# Reading edits to a minibinder for a SnoaL-like protein

The target is a SnoaL-like domain-containing protein from Sorangium cellulosum: MHKRSVDMVRKLGEAWNKHDLDTVYGLLHEDYREHWNGKLAKQGRDATRAADQAIYDAVPDYRREVDQLFGEGESAASLWRFLGTGPAGAFEVPLACFYKVRDGLIVECWIHADSGDLARALGTSTHEKAP

The starting binder has 73 residues: SVTEEVDRRVSRILREYFERLSKIKDPSKAKRRRLGLEFLDALKDVAEENPEFRGLIGRIIDQFYRQYVRPYE

Backbone model:
């Protein structure tokens, strides 16, 4: 049980890097909630799937690298770098994430990142939708 | 758990920052800077109290500074 949350975050990262959204969303609880920079941004597992697919369409080499990953019980925390080549060129955007796991699924995530850096990386004028 | 406690503290700090900012009608640069620095210090306290999370919380501190403090200096 103790390392299950870490294993799930690793699986999430691997699925993201294969551009395998079926696996990504299969790791999320149906009641999944996602917070960005202290604000609730997504409610419900399926809320942002189309937006995530659009990122892959725009950034075919999009990937995430884990720098640190900690886990204890049903909680995990990670440092990531989002990488790829967008409209403004190659990008590397760091972010910090906290995760809560319940019933073997990720039920909540708190993401902390520079929204300006993300917007420049992806070339979008609609920053609020991010991710 | 310690991870869960760190998460709750960081999330509460960020939520309280946005809540307090939202109650200020048309905040001045000085007021934004002052509020931002207050909550930046709160984040630093969490990192100091939780050394194994210093790296992770340090990234959050840097992001918070760049987005909510530096523009108003």
């Amino acid at each position: 049980m103790h390392k299950r949350s870490v294993d799930m975050v690793r699986k999430l990262g691997e699925a993201w890097n294969k551009h395998d959204l079926d696996t990504v969303y299969g790791l999320l609880h149906e009641d999944y909630r996602e917070h960005w920079n202290g604000k609730l941004a997504k409610q419900g597992r399926d809320a942002t799937r189309a937006a995530d697919q659009a990122i892959y369409d725009a950034v075919p080499d999009y990937r995430r690298e884990v720098d640190q990953l900690f886990g204890e019980g049903e909680s995990a925390a990670s440092l990531w770098r989002f990488l790829g080549t967008g409209p403004a060129g190659a990008f590397e955007v760091p972010l910090a994430c906290f995760y809560k796991v319940r019933d073997g699924l990720i039920v909540e995530c708190w993401i902390h990142a520079d929204s300006g850096d993300l917007a420049r990386a992806l070339g979008t004028s609609t920053h609020e939708k991010a991710p | 758990s310690v991870t869960e406690e760190v998460d709750r503290r960081v999330s509460r700090i960020l939520r309280e920052y946005f809540e307090r900012l939202s109650k200020i009608k048309d905040p001045s640069k000085a007021k934004r800077r002052r509020l931002g620095l207050e909550f930046l210090d709160a984040l630093k306290d969490v990192a100091e109290e939780n050394p194994e999370f210093r790296g992770l919380i340090g990234r959050i501190i840097d992001q918070f500074y760049r987005q909510y403090v530096r523009p108003y200096e």

The target site consists mostly of strands, which carry hydrophobic residues such as F70, A77, L79, A96, F98 and W110 alongside polar K39, Q68, E72 and H112. Target loops add N37, G38, A113 and D114.

All structures and binding effects here are computed, and would need experiments to confirm them. Each mutant carries one edit to the parent, meaning the best binder so far.

## 1. S to P at position 1

Is the mutant with S to P at position 1 better, worse or the same as the parent for binding?

Worse, by prediction. The edit puts a rigid proline in the loop at the binder's N-terminus. Neither the starting design nor the mutant can be placed reliably on the target, so contacts offer no explanation.

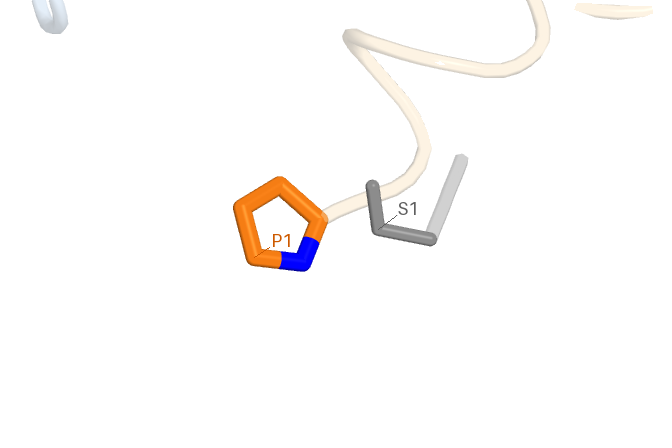
S to P at position 1, with the parent overlaid on the mutant's pose and no target residue near enough to draw; close-ups show old side chains in gray, new ones in orange and target residues in blue. The close-ups each come from a single predicted structure, whose polar contacts are dashed; only those that persist from model to model count as bonds in the text.

## 2. F to I at position 53

Is F to I at position 53 worth making?

Probably not; binding is predicted to fall. A binder loop trades an aromatic ring for a smaller, branched side chain. The binding mode is uncertain with either, leaving the cause open.

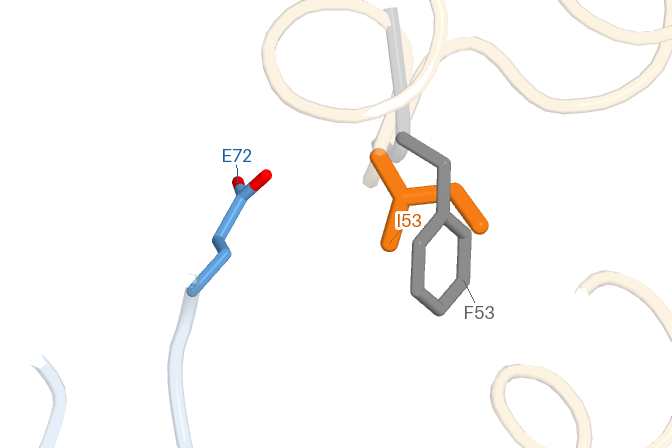
F to I at position 53, with target E72 and the parent overlaid on the mutant's pose.

## 3. S to E at position 11

What is the likely effect of S to E at position 11?

A predicted loss in binding. Glutamate adds length and negative charge to binder helix 1, but there is still no dependable interface from which to read a reason.

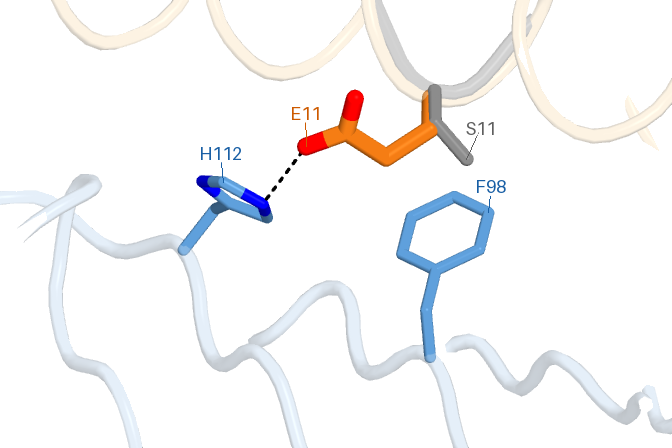
S to E at position 11, with target F98 and H112 and the parent overlaid on the mutant's pose.

## 4. D to R at position 7

D to R at position 7 makes a better binder than the parent: agree or disagree?

Disagree; it is computed to bind worse. The edit reverses a charge on helix 1. Neither version docks convincingly, so the loss cannot be tied to any target residue.

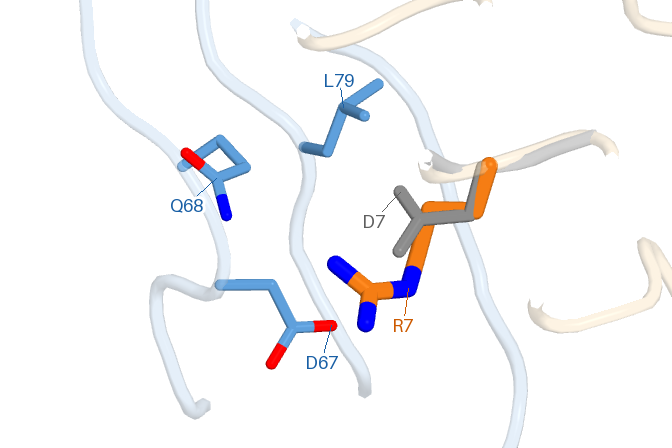
D to R at position 7, with target D67, Q68 and L79 and the parent overlaid on the mutant's pose.

## 5. I to V at position 60

With I to V at position 60, is binding tightened or loosened?

Loosened, according to the model. This helix 3 side chain becomes one carbon smaller, and the binder's placement remains too uncertain to explain the result. The starting design is still the parent.

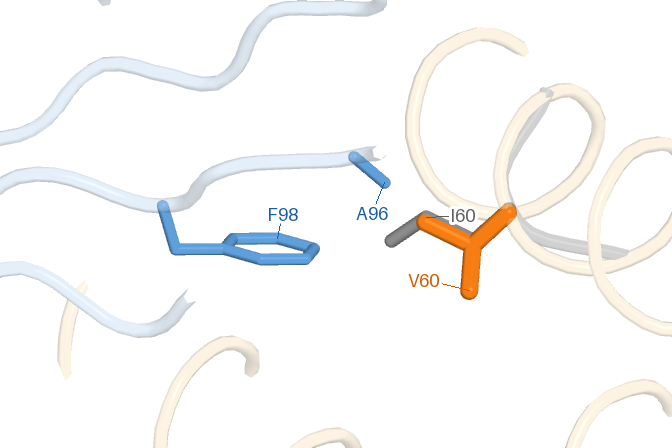
I to V at position 60, with target A96 and F98 and the parent overlaid on the mutant's pose.

## 6. L to Y at position 14

Does L to Y at position 14 leave binding better, worse or the same?

Far better, by prediction. With leucine at this helix 1 position, the binder has no well-defined place on the target. With tyrosine it gains one, and the new ring rests against target N37, G38 and H112. A broad aromatic side chain with a polar tip plausibly suits this patch, where glycine leaves room and asparagine and histidine offer flat, polar groups. This mutant becomes the parent.

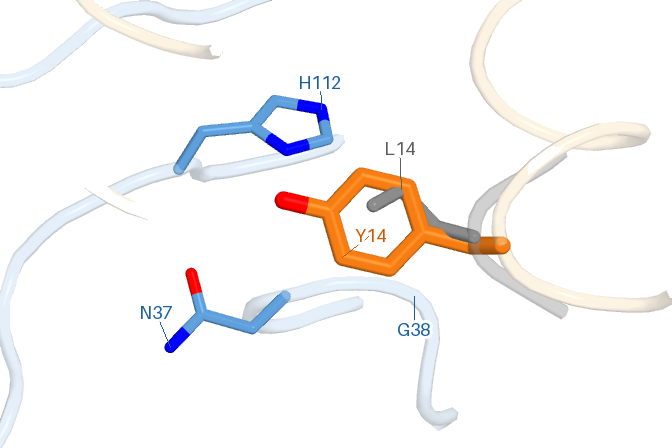
L to Y at position 14, with target N37, G38 and H112.

## 7. F to Q at position 18

Would F to Q at position 18 be worthwhile?

Probably not; binding is predicted to fall sharply. Binder F18, one turn along helix 1 from Y14, lies against target G38 and K39. Glutamine only grazes these residues and target N37, and binder T3 loses a hydrogen bond to target E72. The ring probably covers the glycine and the lysine's hydrocarbon stem better than a flexible amide can. F18 stays.

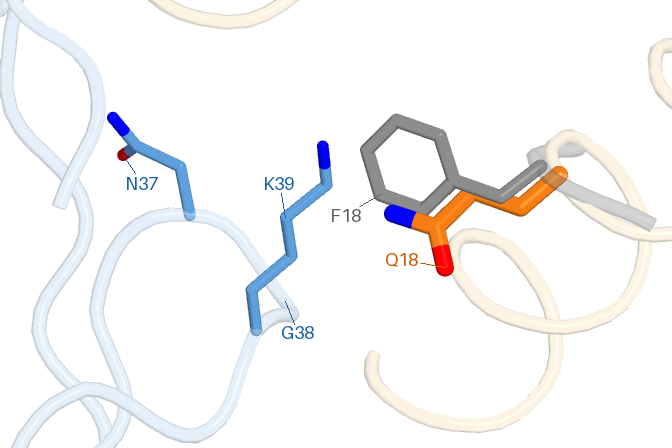
F to Q at position 18, with target N37, G38 and K39.

## 8. Q to W at position 63

What is Q to W at position 63 likely to do?

A large loss in binding is expected. On helix 3, binder Q63 hydrogen-bonds to target N37 and sits against A113 and D114. The mutant docks differently, with tryptophan hydrogen-bonding to target D67 and contacting L79, P94 and L95. The shift suggests that the bulky indole fits poorly among the polar loop residues that accommodate glutamine. The edit is dropped.

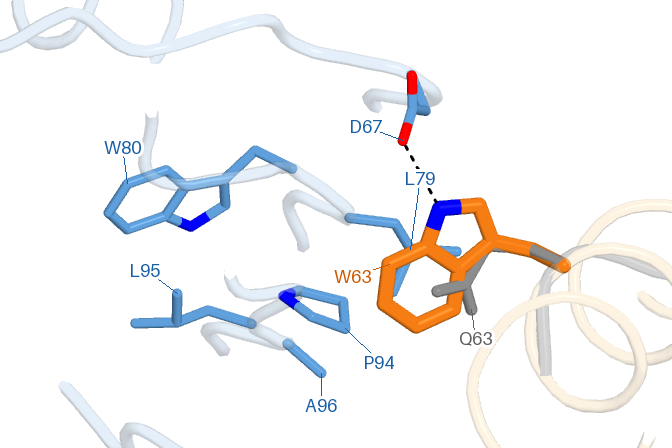
Q to W at position 63, with target D67, L79, W80, P94, L95 and A96 and the parent overlaid on the mutant's pose.

## 9. L to W at position 56

L to W at position 56 improves on the parent: agree or disagree?

Disagree; predicted binding is far worse. Binder L56, on helix 3, nestles against target A77, S78, A96 and F98 and makes a backbone hydrogen bond to Q68. With tryptophan, the model finds no reliable arrangement of the complex. The double ring is probably too large for the space between helix and strands. The parent is unchanged.

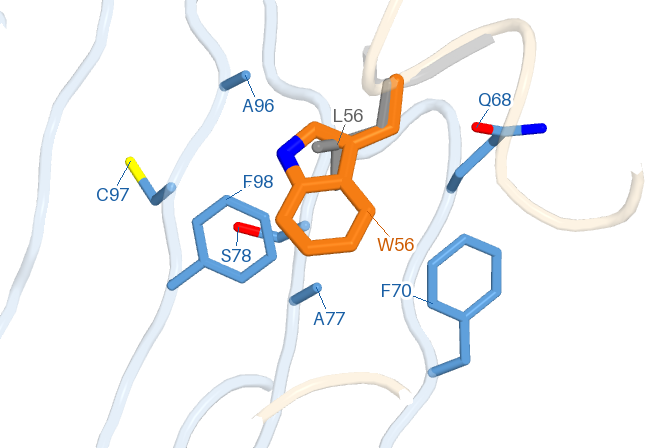
L to W at position 56, overlaid on the parent's pose, with target residues including Q68, A77, S78, A96 and F98.

## 10. V to Y at position 2

Does V to Y at position 2 tighten or loosen binding?

It loosens it greatly, in the prediction. Binder V2, at the start of helix 1, only brushes target E72, yet tyrosine there leaves the whole binding mode uncertain. So light a contact does not explain the loss. V2 is kept.

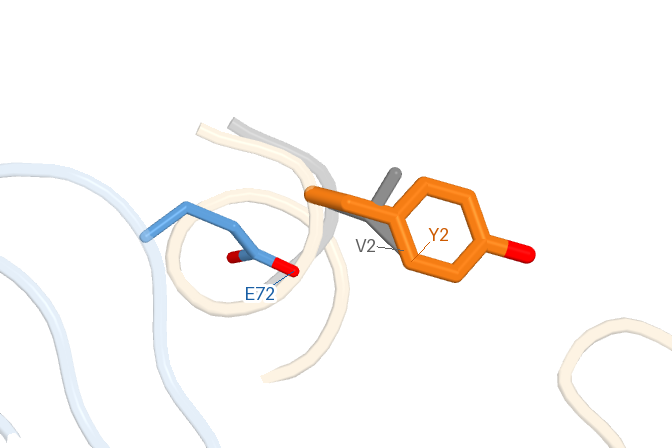
V to Y at position 2, overlaid on the parent's pose, with target E72.

## 11. F to L at position 53

Is the mutant with F to L at position 53 better than the parent, worse or the same?

Worse, as modelled. Both side chains reach target F70 from the binder's loop, but contacts shift elsewhere. Binder V2 gains a backbone hydrogen bond to target E72, while binder T3 and Q67 gain packing against target A77 and D114, respectively. In exchange, binder T3 loses a hydrogen bond to target E72, binder F18 leaves target G38, and binder L56 loses its backbone hydrogen bond to target Q68. The aromatic ring may help seat the binder as a whole, and it stays.

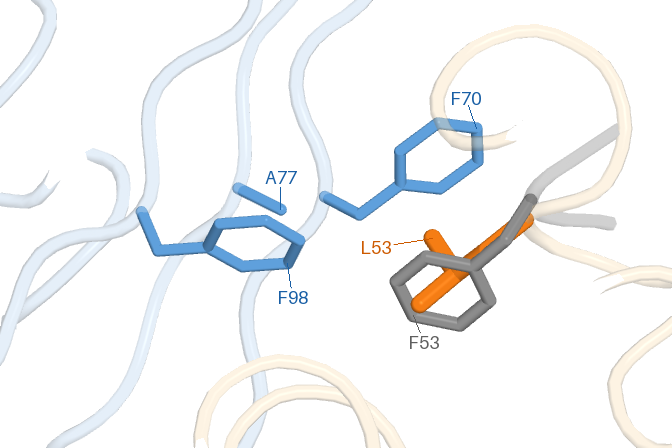
F to L at position 53, with target F70, A77 and F98.

## 12. I to Q at position 60

Is I to Q at position 60 worth adopting?

Probably not; a steep drop in binding is predicted. Binder I60, on helix 3, presses against target A96, F98 and H112, whereas the mutant has no trustworthy placement. Burying an amide is costly unless it finds hydrogen-bond partners, which may be the difficulty on this largely nonpolar patch. I60 remains.

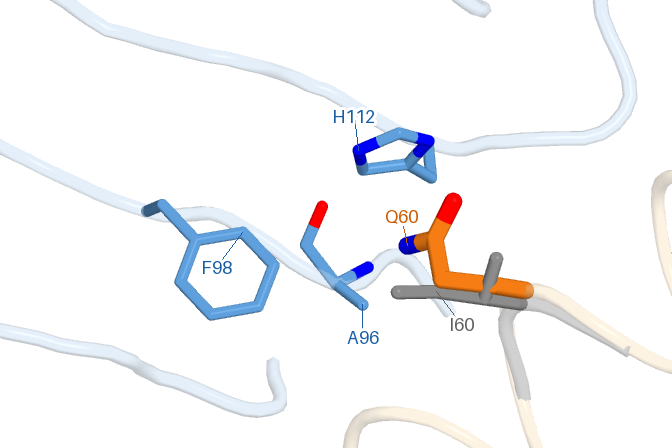
I to Q at position 60, overlaid on the parent's pose, with target A96, F98 and H112.

## 13. L to I at position 56

What is the likely effect of L to I at position 56?

A predicted gain in binding. Isoleucine keeps leucine's contacts with target A77, S78 and F98 and adds F70 and L79, while giving up A96 and the backbone hydrogen bond to Q68. Target F98 also gains contact with binder F53 and loses it with binder I60.

The two side chains are the same size, but isoleucine branches nearer the backbone. Together with the tryptophan result, this suggests that the hydrophobic patch rewards a matching shape more than added bulk. This mutant, carrying both Y14 and I56, becomes the parent.

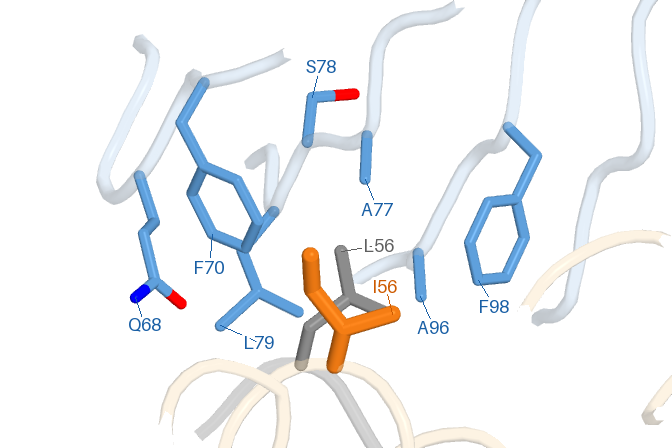
L to I at position 56, with target Q68, F70, A77, S78, L79, A96 and F98.

## 14. T to F at position 3

T to F at position 3 gives a better binder than the parent: agree or disagree?

Disagree; it is computed to bind far worse. On helix 1, binder T3 hydrogen-bonds to target E72 through both backbone and side chain, and touches S75, A76 and F98. Phenylalanine spreads over target F70, G71, E72, S75, A76 and A77 without those bonds.

Elsewhere, binder S1 parts from target E72, and binder F18 exchanges target G38 and K39 for P131. Threonine's small size and hydroxyl probably hold helix 1 in a position that the ring cannot preserve. T3 is retained.

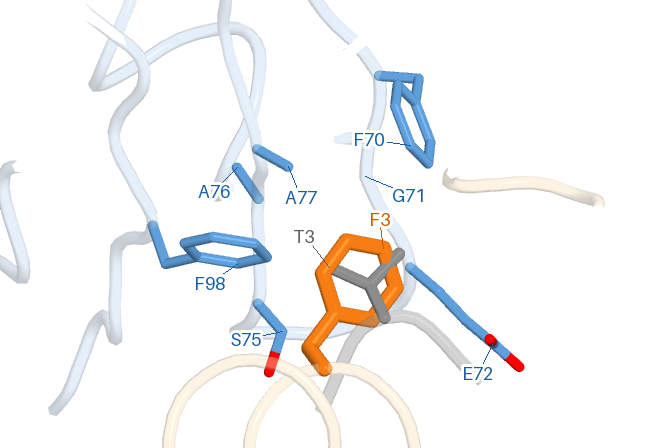
T to F at position 3, with target F70, G71, E72, S75, A76, A77 and F98.

## 15. Y to Q at position 68

With Y to Q at position 68, is binding tightened or loosened?

Much loosened, the model suggests. Binder Y68, on helix 3, hydrogen-bonds to the backbone of target N37, while glutamine makes no lasting target contact. Binder Q67 also loses its hydrogen bond to target N37, and binder R59 its packing against target L95. Glutamine can form hydrogen bonds, but it may lack the reach and rigidity needed here. Y68 stays.

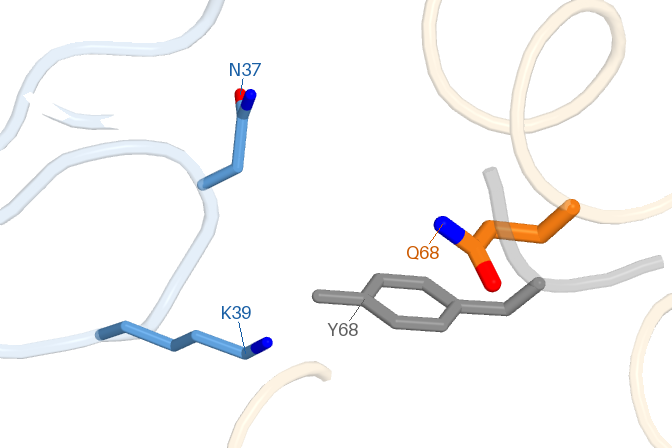
Y to Q at position 68, with target N37 and K39.

## 16. Y to V at position 14

Does Y to V at position 14 make binding better, worse or no different?

Far worse, by prediction. In this parent, binder Y14 lies against target N37, G38 and H112 and also hydrogen-bonds to H112. Valine, like the original leucine, leaves the binder without a settled placement. Both lack tyrosine's ring and hydroxyl, so these mutants cannot show which feature matters more. The parent stands.

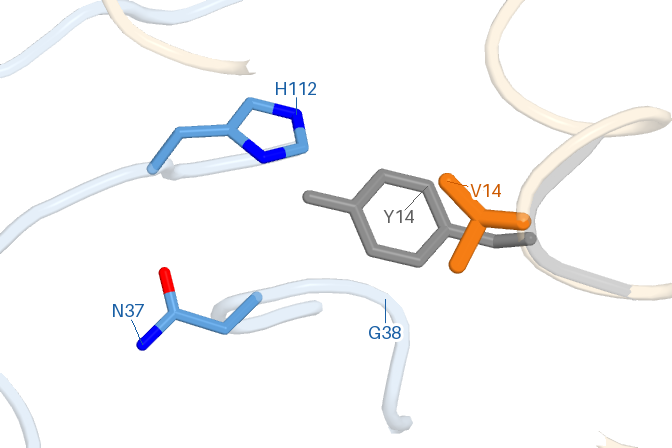
Y to V at position 14, overlaid on the parent's pose, with target N37, G38 and H112.

## What this target wants from a binder

The best design overall combines L to Y at position 14 with L to I at position 56. Its interface is modelled with confidence, and it is predicted to bind far better than the starting design.

Its sequence is: SVTEEVDRRVSRIYREYFERLSKIKDPSKAKRRRLGLEFLDALKDVAEENPEFRGIIGRIIDQFYRQYVRPYE

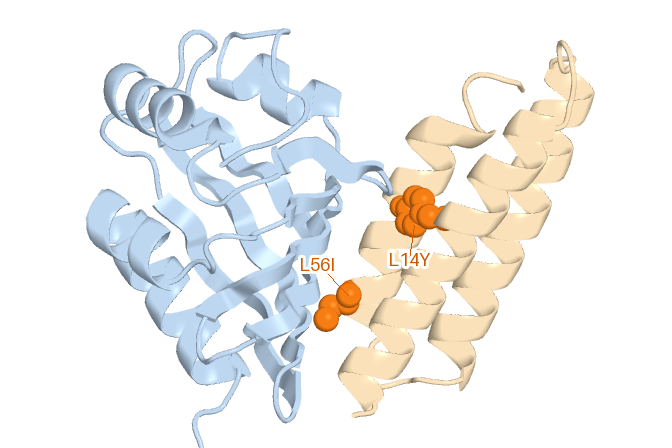
The whole final complex, with the target in pale blue, the binder in pale orange and the edited side chains, Y14 and I56, as orange spheres.

The predictions favor tyrosine at binder position 14 above all, set against target N37, G38 and H112. Around the same target loop, they favor binder F18 for packing and binder Y68 for a hydrogen bond to the backbone. On the hydrophobic strands, they prefer isoleucine at binder position 56, against target F70, A77, L79 and F98, flanked by the binder's aromatic F53 and aliphatic I60.

Polar contacts complete the modelled interface. Binder T3 hydrogen-bonds to target E72, and in the final design binder Q63 bonds to the target backbone at A113 and D114. Binder R66 forms a salt bridge with target D114 and binder Q67 bonds to target N37, although no edit tests either.

The predictions argue against aliphatic replacements at binder positions 14 and 53, glutamine at 18, 60 or 68, valine at 60, and bulky rings at 2, 3, 56 or 63. The edits at positions 1, 7 and 11 are also disfavored, but like I53 and V60 they are tried only on a binder with no reliable placement, so they say less about the site itself.